The target is uncharacterized protein R325 from Acanthamoeba polyphaga mimivirus.

Target sequence: SYVKSDITNKSYLVQNLPNKEEAAHILGIIDKRISILDDYLRENINKFTEYKPYIEQFNNRIKKLTLYENAPDGKYTSFTVDKGKEIALCLRSRKTGQIHDINLVMYVTLHELAHVACPETDHTELFKKIFIFLIKISIDLNIYKHIDYEADPAEYCGLVIDEDLLK

Starting minibinder sequence: RRRRYRGKVPERVREELRPFAPDVERVDISDDGLTFTDARGRTYHPAADHFVAPDGDSALARIRRLLDAAEAAQ

Predicted starting complex, target first:
């Protein structure tokens, strides 16, 4: 179902479950944080000469981004369609059934945004470099809080996140 | 190294994908994961190709096993 978020005044496609308003609220926060990141990178692109082509690709690809919660069966995590036209996010823990912590969802979002910014498809050294860059910028903007997932692994939709790329 | 899955995408794989990527006709396989392309040319990149399945039983791990089995049977 489509549920409106007061954060962005947009409606988001979410699973039709009792906490669907919380799901839409989380997507509204994520969507706003993506906008903050996009605006900052666009405004400051000349400070990041090494990353300039990746910032340009990112800015261009996310202009018309559609953000939504993934399909109801819960089998799949997050995915990106057509290099940034859509990002589907898994929001609900396989262990508890409750909506994941926003910071964890933001980490996964940054992972997807790194794919949007990266000209290479796989998890290459360039992808990792871009992902680390986006993480560091997001920490500076206070839209992501650094968590050492290597030391304290987190369950995300039945998978384990257990890396700390900032070490 | 990215390679294309050869042959018809198995029906079991198409069924697994239908909730989020209906009408998949092409699968590209790499050491880092899977990429799907549907009949309309849309491409799908699942995030799970980077994250660890604690017991090896994720939807993408099952799809990879189905693709490997179908390939071996050819």
């Amino acid at each position: 179902s489509y549920v409106k978020s007061d954060i962005t005044n947009k409606s988001y496609l979410v699973q039709n479950l009792p906490n669907k308003e919380e799901a839409a609220h989380i997507l509204g926060i994520i969507d706003k944080r993506i906008s903050i990141l996009d605006d900052y990178l666009r405004e400051n692109i000349n400070k990041f000469t090494e990353y300039k082509p990746y910032i340009e690709q990112f800015n261009n690809r996310i202009k018309k981004l559609t953000l939504y919660e993934n399909a109801p069966d819960g089998k799949y995590t997050s995915f990106t369609v057509d290099k940034g036209k859509e990002i589907a996010l898994c929001l609900r823990s396989r262990k508890t059934g409750q909506i994941h912590d926003i910071n964890l969802v933001m980490y996964v979002t940054l992972h997807e945004l790194a794919h949007v910014a990266c000209p290479e498809t796989d998890h290459t050294e360039l992808f990792k470099k871009i992902f680390i860059f986006l993480i560091k910028i997001s920490i500076d903007l206070n839209i992501y809080k650094h968590i050492d997932y290597e030391a304290d692994p987190a369950e995300y939709c039945g998978l384990v996140i257990d890396e700390d790329l900032l070490k | 190294r990215r390679r294309r899955y050869r042959g018809k995408v198995p029906e079991r794989v198409r069924e697994e994908l239908r909730p989020f990527a209906p009408d998949v006709e092409r699968v590209d396989i790499s050491d880092d994961g899977l990429t799907f392309t549907d009949a309309r040319g849309r491409t799908y990149h699942p995030a799970a190709d980077h994250f660890v399945a604690p017991d090896g039983d994720s939807a993408l791990a099952r799809i990879r096993r189905l693709l490997d089995a179908a390939e071996a049977a050819q």

Every structure and binding outcome here comes from computational prediction, not from measurement.

What happens when the binder takes His50→Asn/Pro54→Leu/Ile63→Trp? His50 rests against the target's His111 and His123, Pro54 against its Val160, and Ile63 against its Tyr76. Predicted binding is weaker, and the binder cannot be placed reliably enough to say why. The starting design remains the parent sequence, the best so far, on which the next round builds.

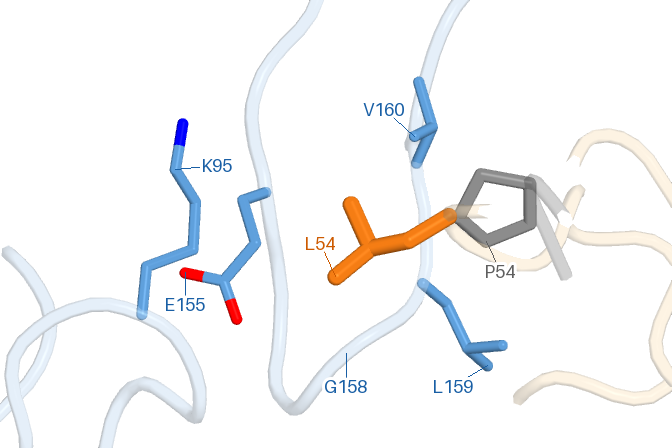
Pro54→Leu near target Leu159 and Val160, with the old side chain in gray, the new one in orange and target residues in blue. In every panel, a dashed line is a polar contact in that particular model; the discussion ignores those that don't recur across predictions.

How does His45→Gln/Val52→Trp/Ala53→Leu fare? His45 and Val52 make backbone hydrogen bonds with target Thr80 and Val160, respectively, while Ala53 grazes target Leu159. This variant comes out behind in the prediction, with no trustworthy pose to inspect.

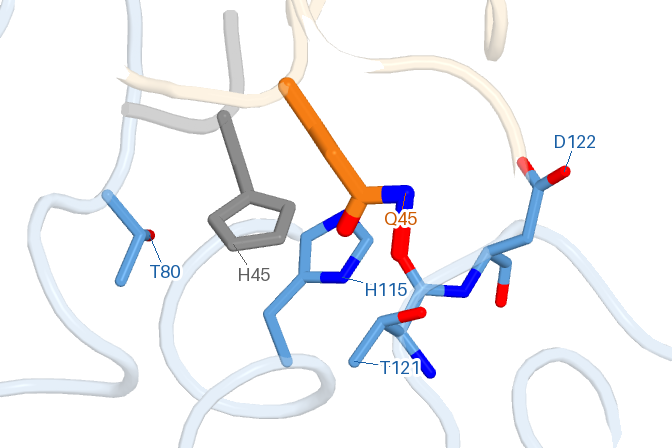
His45→Gln with target Thr80, His115, Thr121 and Asp122.

What about His45→Asp/Pro46→Met/Phe51→Met/Pro54→Glu? His45 pairs with the target's Thr80, Pro46 brushes its Ser78 and Phe79, and Pro54 touches its Val160. Phe51 sits against a largely hydrophobic patch formed by target Val108, His111, Leu159 and Ile161. The set is disfavored by the calculation, and its placement is too uncertain to blame any one mutation.

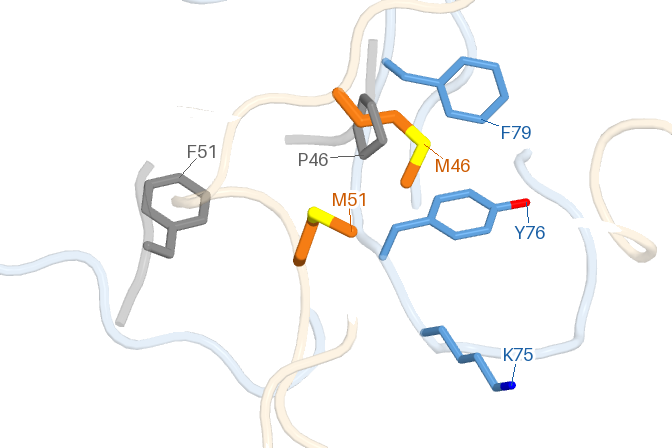
Phe51→Met/Pro46→Met with target Lys75, Tyr76 and Phe79, the old binder overlaid on the new pose.

What does His45→Asp/Pro46→Met/Ala47→Gly do? It repeats two mutations in the binder's fourth strand and adds one in the following loop, where Ala47 shares a backbone hydrogen bond with target Ser78. Predicted binding is stronger, and this becomes the parent sequence.

Asp45 keeps the backbone pairing with target Thr80, and Met46 now lies against target Phe79. Gly47 gives up the Ser78 bond and sits lightly beside target His111, His115 and His123. Replacing a rigid proline with a long, nonpolar methionine may relax the strand and cover the aromatic ring, though the three mutations share the credit.

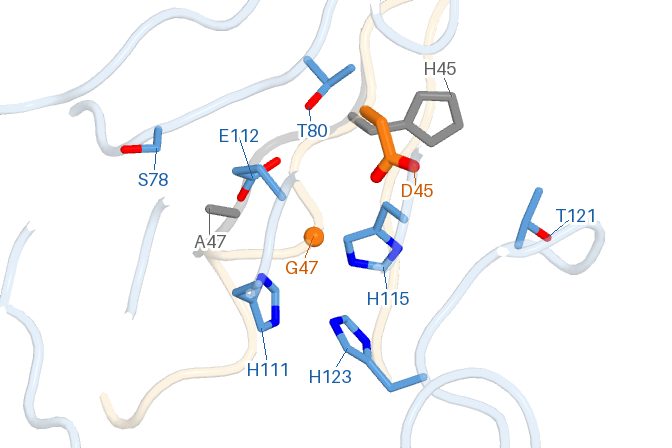
Ala47→Gly/His45→Asp among target Ser78, Thr80, His111, His115 and His123.

Where does Leu34→Arg/Thr43→Asn/Tyr44→Phe lead? Leu34 has no consistent partner, Thr43 bonds through its backbone to target Asp82, and Tyr44 covers target Phe79 and Val81. Predicted affinity is much lower, and no dependable complex emerges to explain the drop.

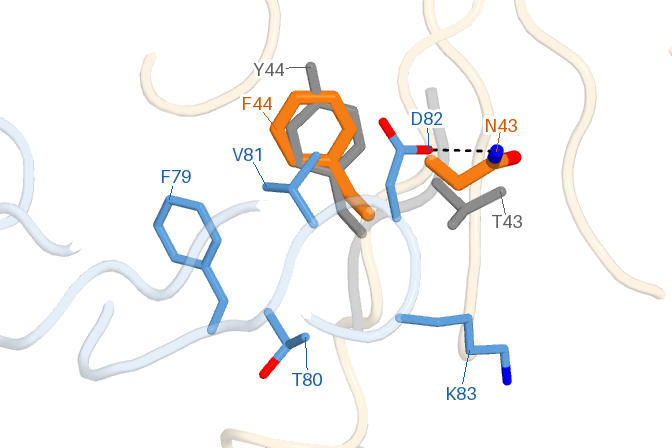
Thr43→Asn/Tyr44→Phe beside target Phe79, Val81 and Asp82.

What is the effect of Gly33→Ser/Ala48→Phe/His50→Gly/Phe51→Met? Gly33 only skims target Asp122. In the binder's second helix, Ala48 lightly touches target residues including His111 and Leu159, His50 hydrogen bonds to target His111 and His123, and Phe51 meets target Tyr107, His111, Leu159 and Ile161. The variant is predicted to bind more tightly, so all four mutations carry forward.

Phe48 now nestles among target Val108, His111, Tyr156 and Ile161, while Met51 reaches target His123 and Phe131. Ser33 rests on target Asp122, Gly50 makes little contact, and binder Val52 and Pro54 lose their hold on target Val160. A plausible reading is that an aromatic ring fills the hydrophobic patch better from position 48 than from 51, although that move is not tested alone.

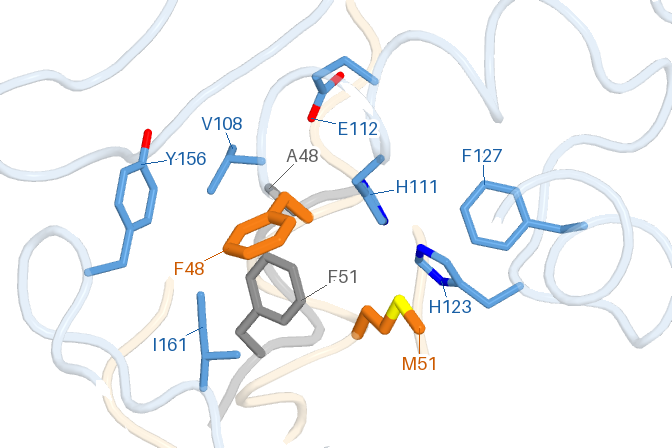
Ala48→Phe/Phe51→Met with target Val108, His111, His123, Tyr156 and Ile161.

How does the design respond to Ser33→Ile/Tyr44→Leu/Asp45→Glu? Ser33 touches the target's Asp122, Tyr44 covers its Phe79 and Val81, and Asp45 pairs with its Thr80. This round falls far behind in the prediction. Without a settled pose, the cause stays open.

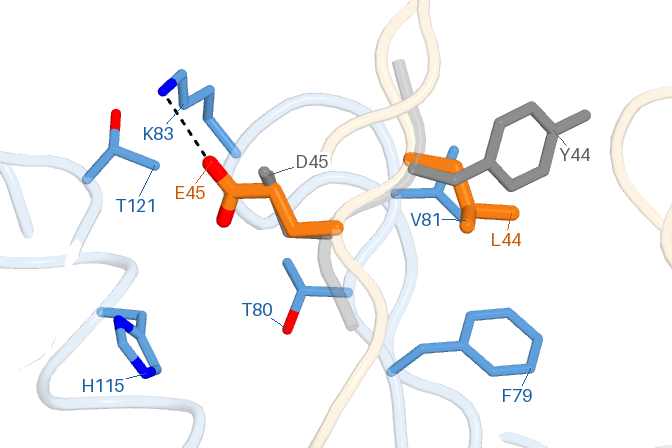
Asp45→Glu/Tyr44→Leu beside target Phe79, Thr80, Val81 and Lys83.

And Asp32→Asn/Arg42→His/Phe48→Ile? Asp32 hydrogen bonds to target His123 but lies near the like charge of target Asp122. Arg42 forms a salt bridge with target Glu86, and Phe48 occupies the hydrophobic patch. Predicted binding is weaker.

Asn32 keeps a backbone bond to target His123, and His42 trades the salt bridge for a hydrogen bond to target Asp82. Ile48 gains backbone bonds to target Ser78 and Glu112 but no longer reaches target Ile161. The lost charge pair and smaller hydrophobic side chain may outweigh any relief from repulsion.

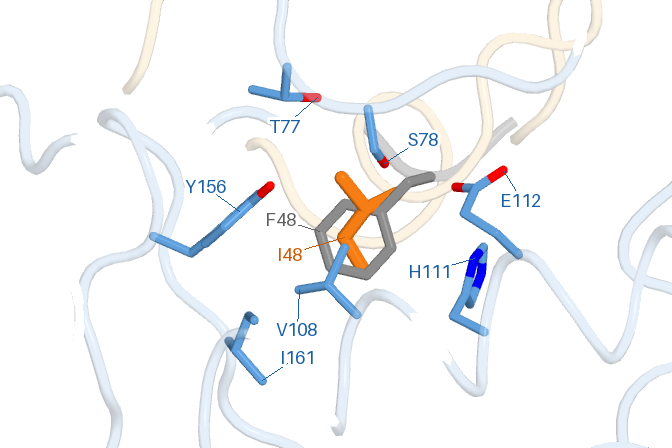
Phe48→Ile among target Ser78, Val108, His111, Glu112, Tyr156 and Ile161.

What comes of Glu16→Met/Thr43→Arg/Phe48→Gln/Gly50→Leu? Glu16 hydrogen bonds to target Tyr76 and Thr43 to target Asp82, while Phe48 fills the patch around target Val108 and Gly50 grazes target His123. The calculation strongly disfavors the combination and cannot position it with confidence. A polar glutamine may suit that patch poorly, but this is only an inference.

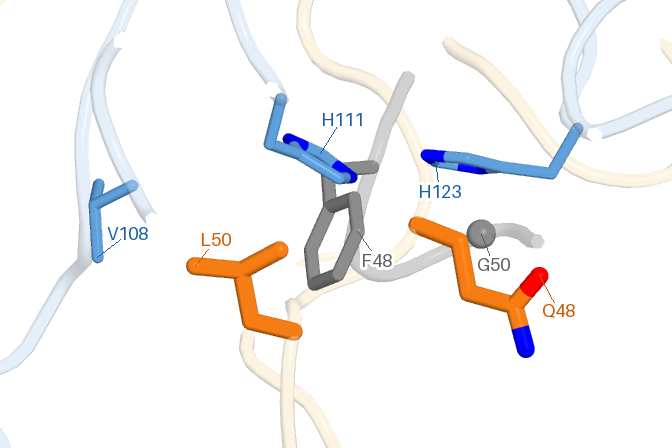
Phe48→Gln/Gly50→Leu with target Val108, His111 and His123, the old binder superimposed on the new pose.

What if the charges are rearranged by Glu16→Arg/Ser30→Asp/Asp32→Asn/Arg42→Asp? The old residues make polar contacts with target Tyr76, Asp122, His123 and Glu86, in that order. Predicted affinity is far lower, with no reliable pose. Repulsion is a reasonable suspect, since positions 30 and 42 both face acidic target residues in the parent sequence.

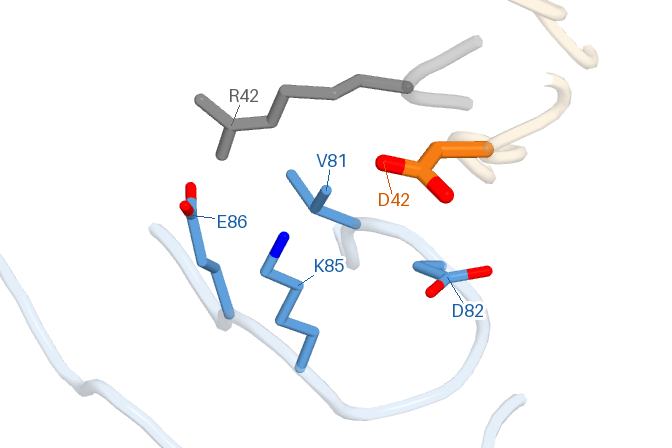
Arg42→Asp near target Val81, Asp82, Lys85 and Glu86.

How does Ser30→His/Tyr44→Leu/Met51→Ser compare? Ser30 bonds to the target's Asp122, Tyr44 lies on its Phe79 and Val81, and Met51 touches its His123 and Phe131. The variant is predicted to bind much more weakly. Its placement is uncertain, though shrinking two packing side chains could remove useful nonpolar contact.

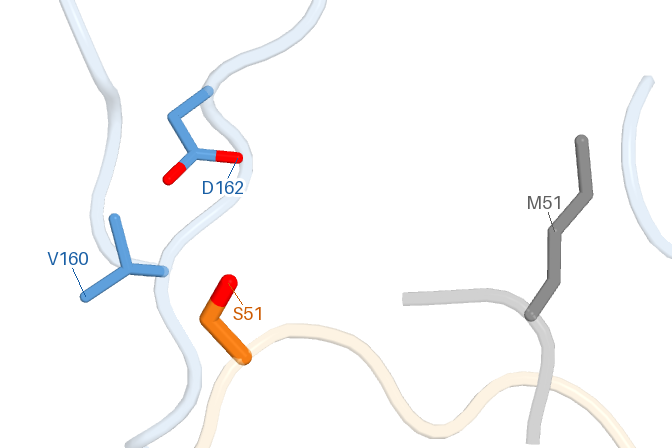
Met51→Ser with target Val160 and Asp162, the old binder overlaid on the new pose.

What follows from Glu16→Phe/Asp32→Lys/Gly47→Phe? Glu16 hydrogen bonds to target Tyr76, and both Asp32 and Gly47 bond to target His123. Predicted binding is far weaker, and the model offers no convincing complex. Lysine might seem a natural partner for nearby target Asp122, but any benefit is invisible alongside the two added rings.

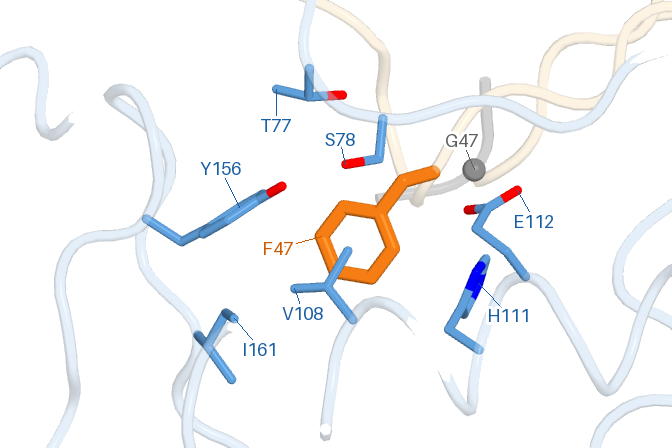
Gly47→Phe with target Ser78, Val108, His111 and Tyr156, the old binder laid over the new pose.

Does Tyr44→Phe/Met46→Pro/Ala59→Leu shift the balance? Tyr44 contacts target Phe79 and Val81, while Met46 and Ala59 both touch target Tyr76. The variant comes out far behind in the prediction, its position unresolved. Proline lacks methionine's reach and restricts the strand's backbone, which may contribute.

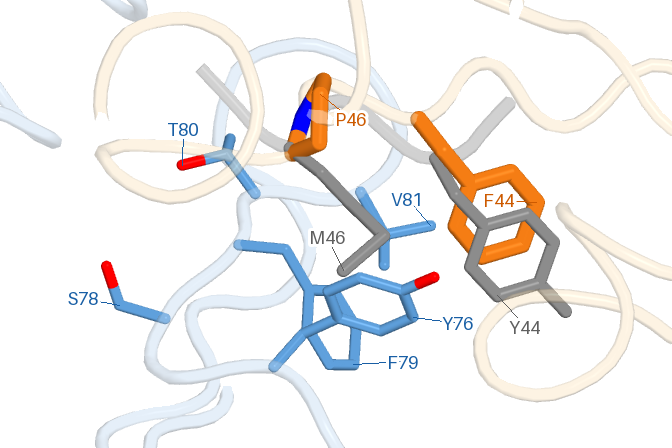
Tyr44→Phe/Met46→Pro beside target Tyr76, Phe79 and Val81.

What does the calculation make of Glu16→Ala/Met51→Phe/Asp57→Glu? Glu16 bonds to target Tyr76, Met51 meets target His123 and Phe131, and Asp57 forms a salt bridge with target Arg94. Predicted affinity is lower.

The binder shifts on the target, leaving Ala16 and Glu57 without steady partners and Phe51 against target Leu159. Binder Asp32 and Gly47 each lose a hydrogen bond to target His123. New bonds appear to target Thr121 and Tyr76, but they apparently do not make up the difference.

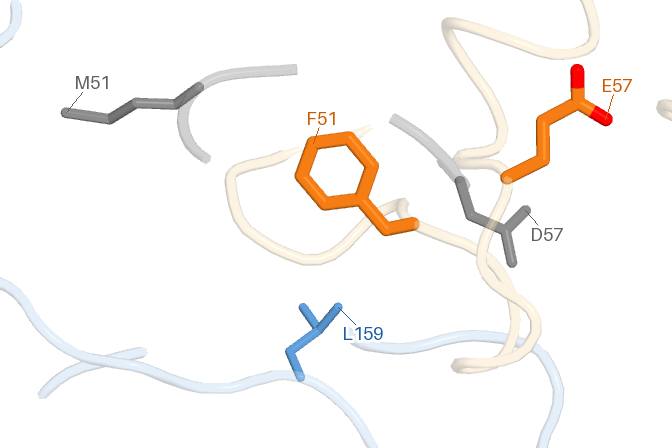
Met51→Phe/Asp57→Glu with target Leu159, the old binder superimposed on the new pose.

How does Phe20→Tyr/Thr43→Asn/Gly47→Asn turn out? Phe20, in the first helix, lies against target Tyr76 and Phe79, while Thr43 and Gly47 use their backbones to bond to target Asp82 and His123. The trio is favored by the calculation and joins the parent sequence.

Tyr20 keeps the aromatic contacts, adds target Gly74, and hydrogen bonds to the backbone of target Lys75 and Tyr76. Both asparagines preserve the existing backbone bonds, and Asn47 also reaches target His115. Nearby, binder Asp45 gains a salt bridge with target Lys83. The likely benefit lies in adding interactions while keeping the old ones, though no single mutation can claim it.

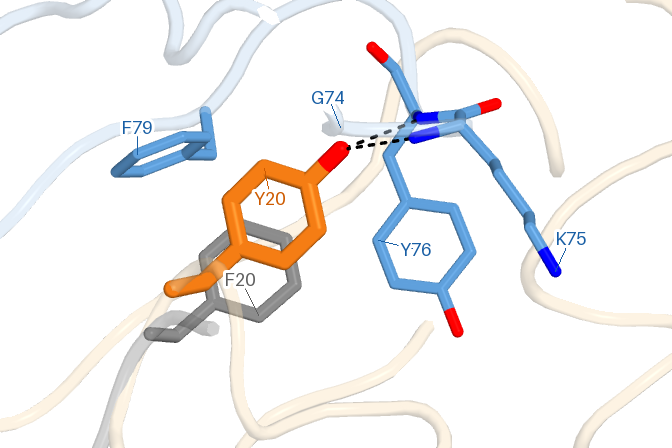
Phe20→Tyr with target Gly74, Lys75, Tyr76 and Phe79.

What about Tyr20→Trp/Asn43→Glu/Asp45→His? Tyr20 holds the target loop around Tyr76, Asn43 pairs with target Asp82, and Asp45 engages target Thr80 and Lys83. Predicted binding is about the same, so the parent sequence stays.

Trp20 still covers target Tyr76 and Phe79 and now hydrogen bonds to target Asn70. Glu43 and His45 keep their backbone pairing, and His45 leans on target Lys83 in place of the salt bridge. Backbone bonds do not require one particular side chain, which may help these exchanges balance out.

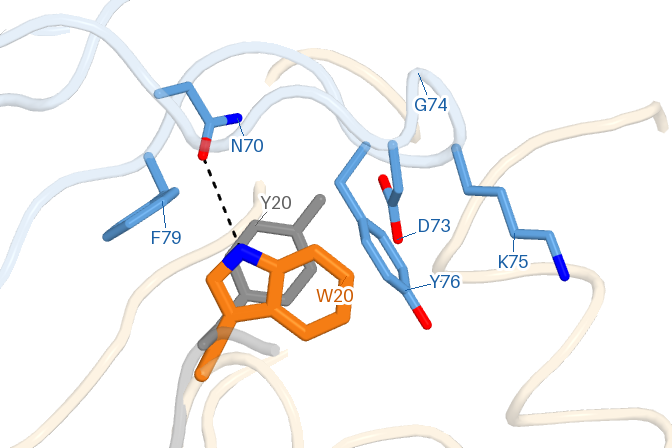
Tyr20→Trp with target Asn70, Asp73, Tyr76 and Phe79.

Where does Tyr20→Phe/Asn43→Thr/Asn47→Ala land? Tyr20 bonds to the target backbone at Lys75 and Tyr76, Asn43 pairs with target Asp82, and Asn47 contacts target His115 and His123. The variant is predicted to bind far more weakly and finds no clear pose. It differs from the previous parent sequence only in having alanine for glycine at 47. That suggests alanine suits this loop poorly here, perhaps because it offers neither glycine's flexibility nor asparagine's reach.

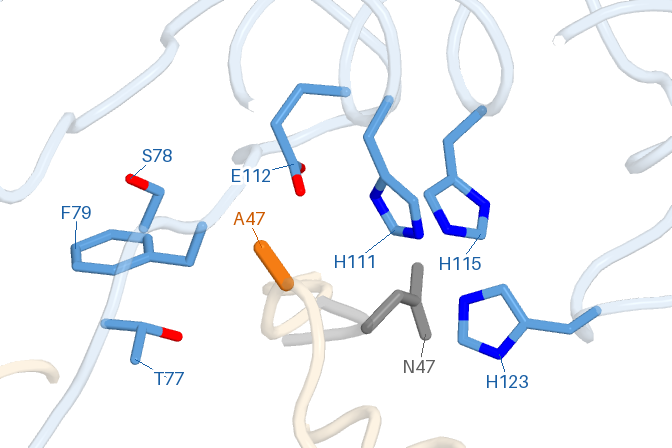
Asn47→Ala among target Ser78, His111, His115 and His123.

What changes with Arg2→His/Ser33→Glu/Asp45→Thr? Arg2 hydrogen bonds to target Thr121 and forms a salt bridge with target Asp122, to which Ser33 also bonds. Asp45 has its own salt bridge with target Lys83. Predicted affinity is much lower.

Both salt bridges disappear: His2 scarcely reaches the target, and Thr45 keeps only its backbone pairing. Glu33 and binder Asp31 now sit close to target Asp122, while binder Asp32 and Asn47 lose backbone bonds to target His123. Removing charge pairs while crowding an acidic site with more acids is the likely problem.

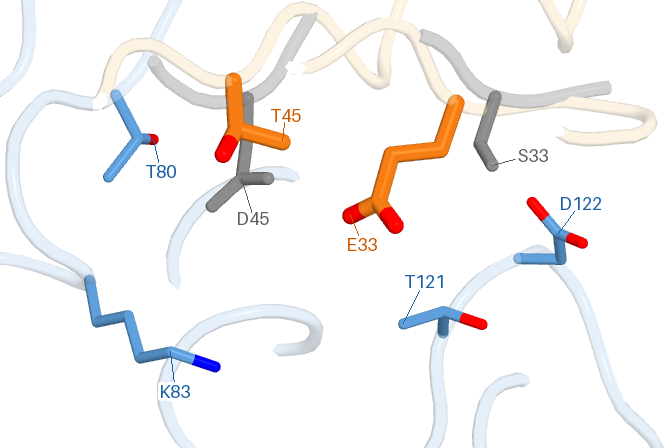
Asp45→Thr/Ser33→Glu with target Thr80, Lys83, Thr121 and Asp122.

How does Glu16→Ala/Tyr20→Phe/Ser33→Gly/Asn47→Ala perform? Glu16 and Tyr20 both hydrogen bond to target Tyr76, Ser33 bonds to target Asp122, and Asn47 touches target His115 and His123. This set is strongly disfavored by the calculation, with no credible placement. Each mutation removes a polar group from the interface, so the losses may accumulate.

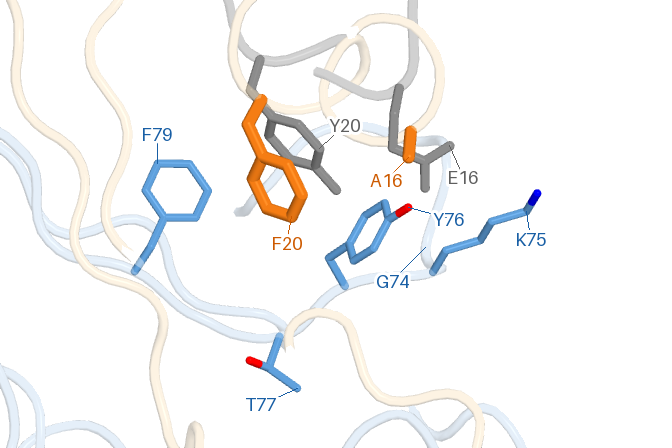
Tyr20→Phe/Glu16→Ala near target Gly74, Lys75, Tyr76 and Phe79.

The best design overall combines the mutations from rounds 4, 6 and 15: RRRRYRGKVPERVREELRPYAPDVERVDISDDSLTFTDARGRNYDMNFDGMVAPDGDSALARIRRLLDAAEAAQ

Relative to the start, it carries Phe20→Tyr/Gly33→Ser/Thr43→Asn/His45→Asp/Pro46→Met/Ala47→Asn/Ala48→Phe/His50→Gly/Phe51→Met. Its predicted binding is far stronger, and the modelled interface is moderately confident.

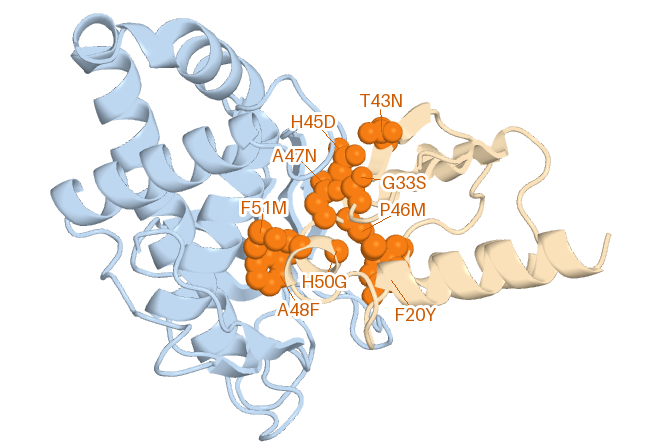
The final complex, with the target in pale blue, the binder in pale orange and side chains that differ from the start as orange spheres.

Against this target, the predictions favor a binder strand whose positions 43 and 45 pair with the backbone of target Asp82 and Thr80. More than one side chain works at each, with asparagine and aspartate about matched by glutamate and histidine. Around them, Arg42 supplies a positive charge for target Glu86, and Tyr44 and Met46 cover target Phe79. In the next helix, the calculation favors a large aromatic residue at 48 for the patch around target Val108, Tyr156 and Ile161, together with a flexible methionine at 51. The target's Tyr76 loop suits Glu16 and a ring that can hydrogen bond at 20, either tyrosine or tryptophan. Its Asp122 and His123 suit Arg2 and small polar residues at 30, 32, 33 and 47.

The predictions argue against adding acids opposite target Asp122 or Glu86, shrinking Phe48, or putting alanine or phenylalanine at 47. Every variant that replaces binder Glu16 or Tyr44 also comes out behind. Because the mutations arrive in groups, these preferences are firmer for the combinations than for any single residue.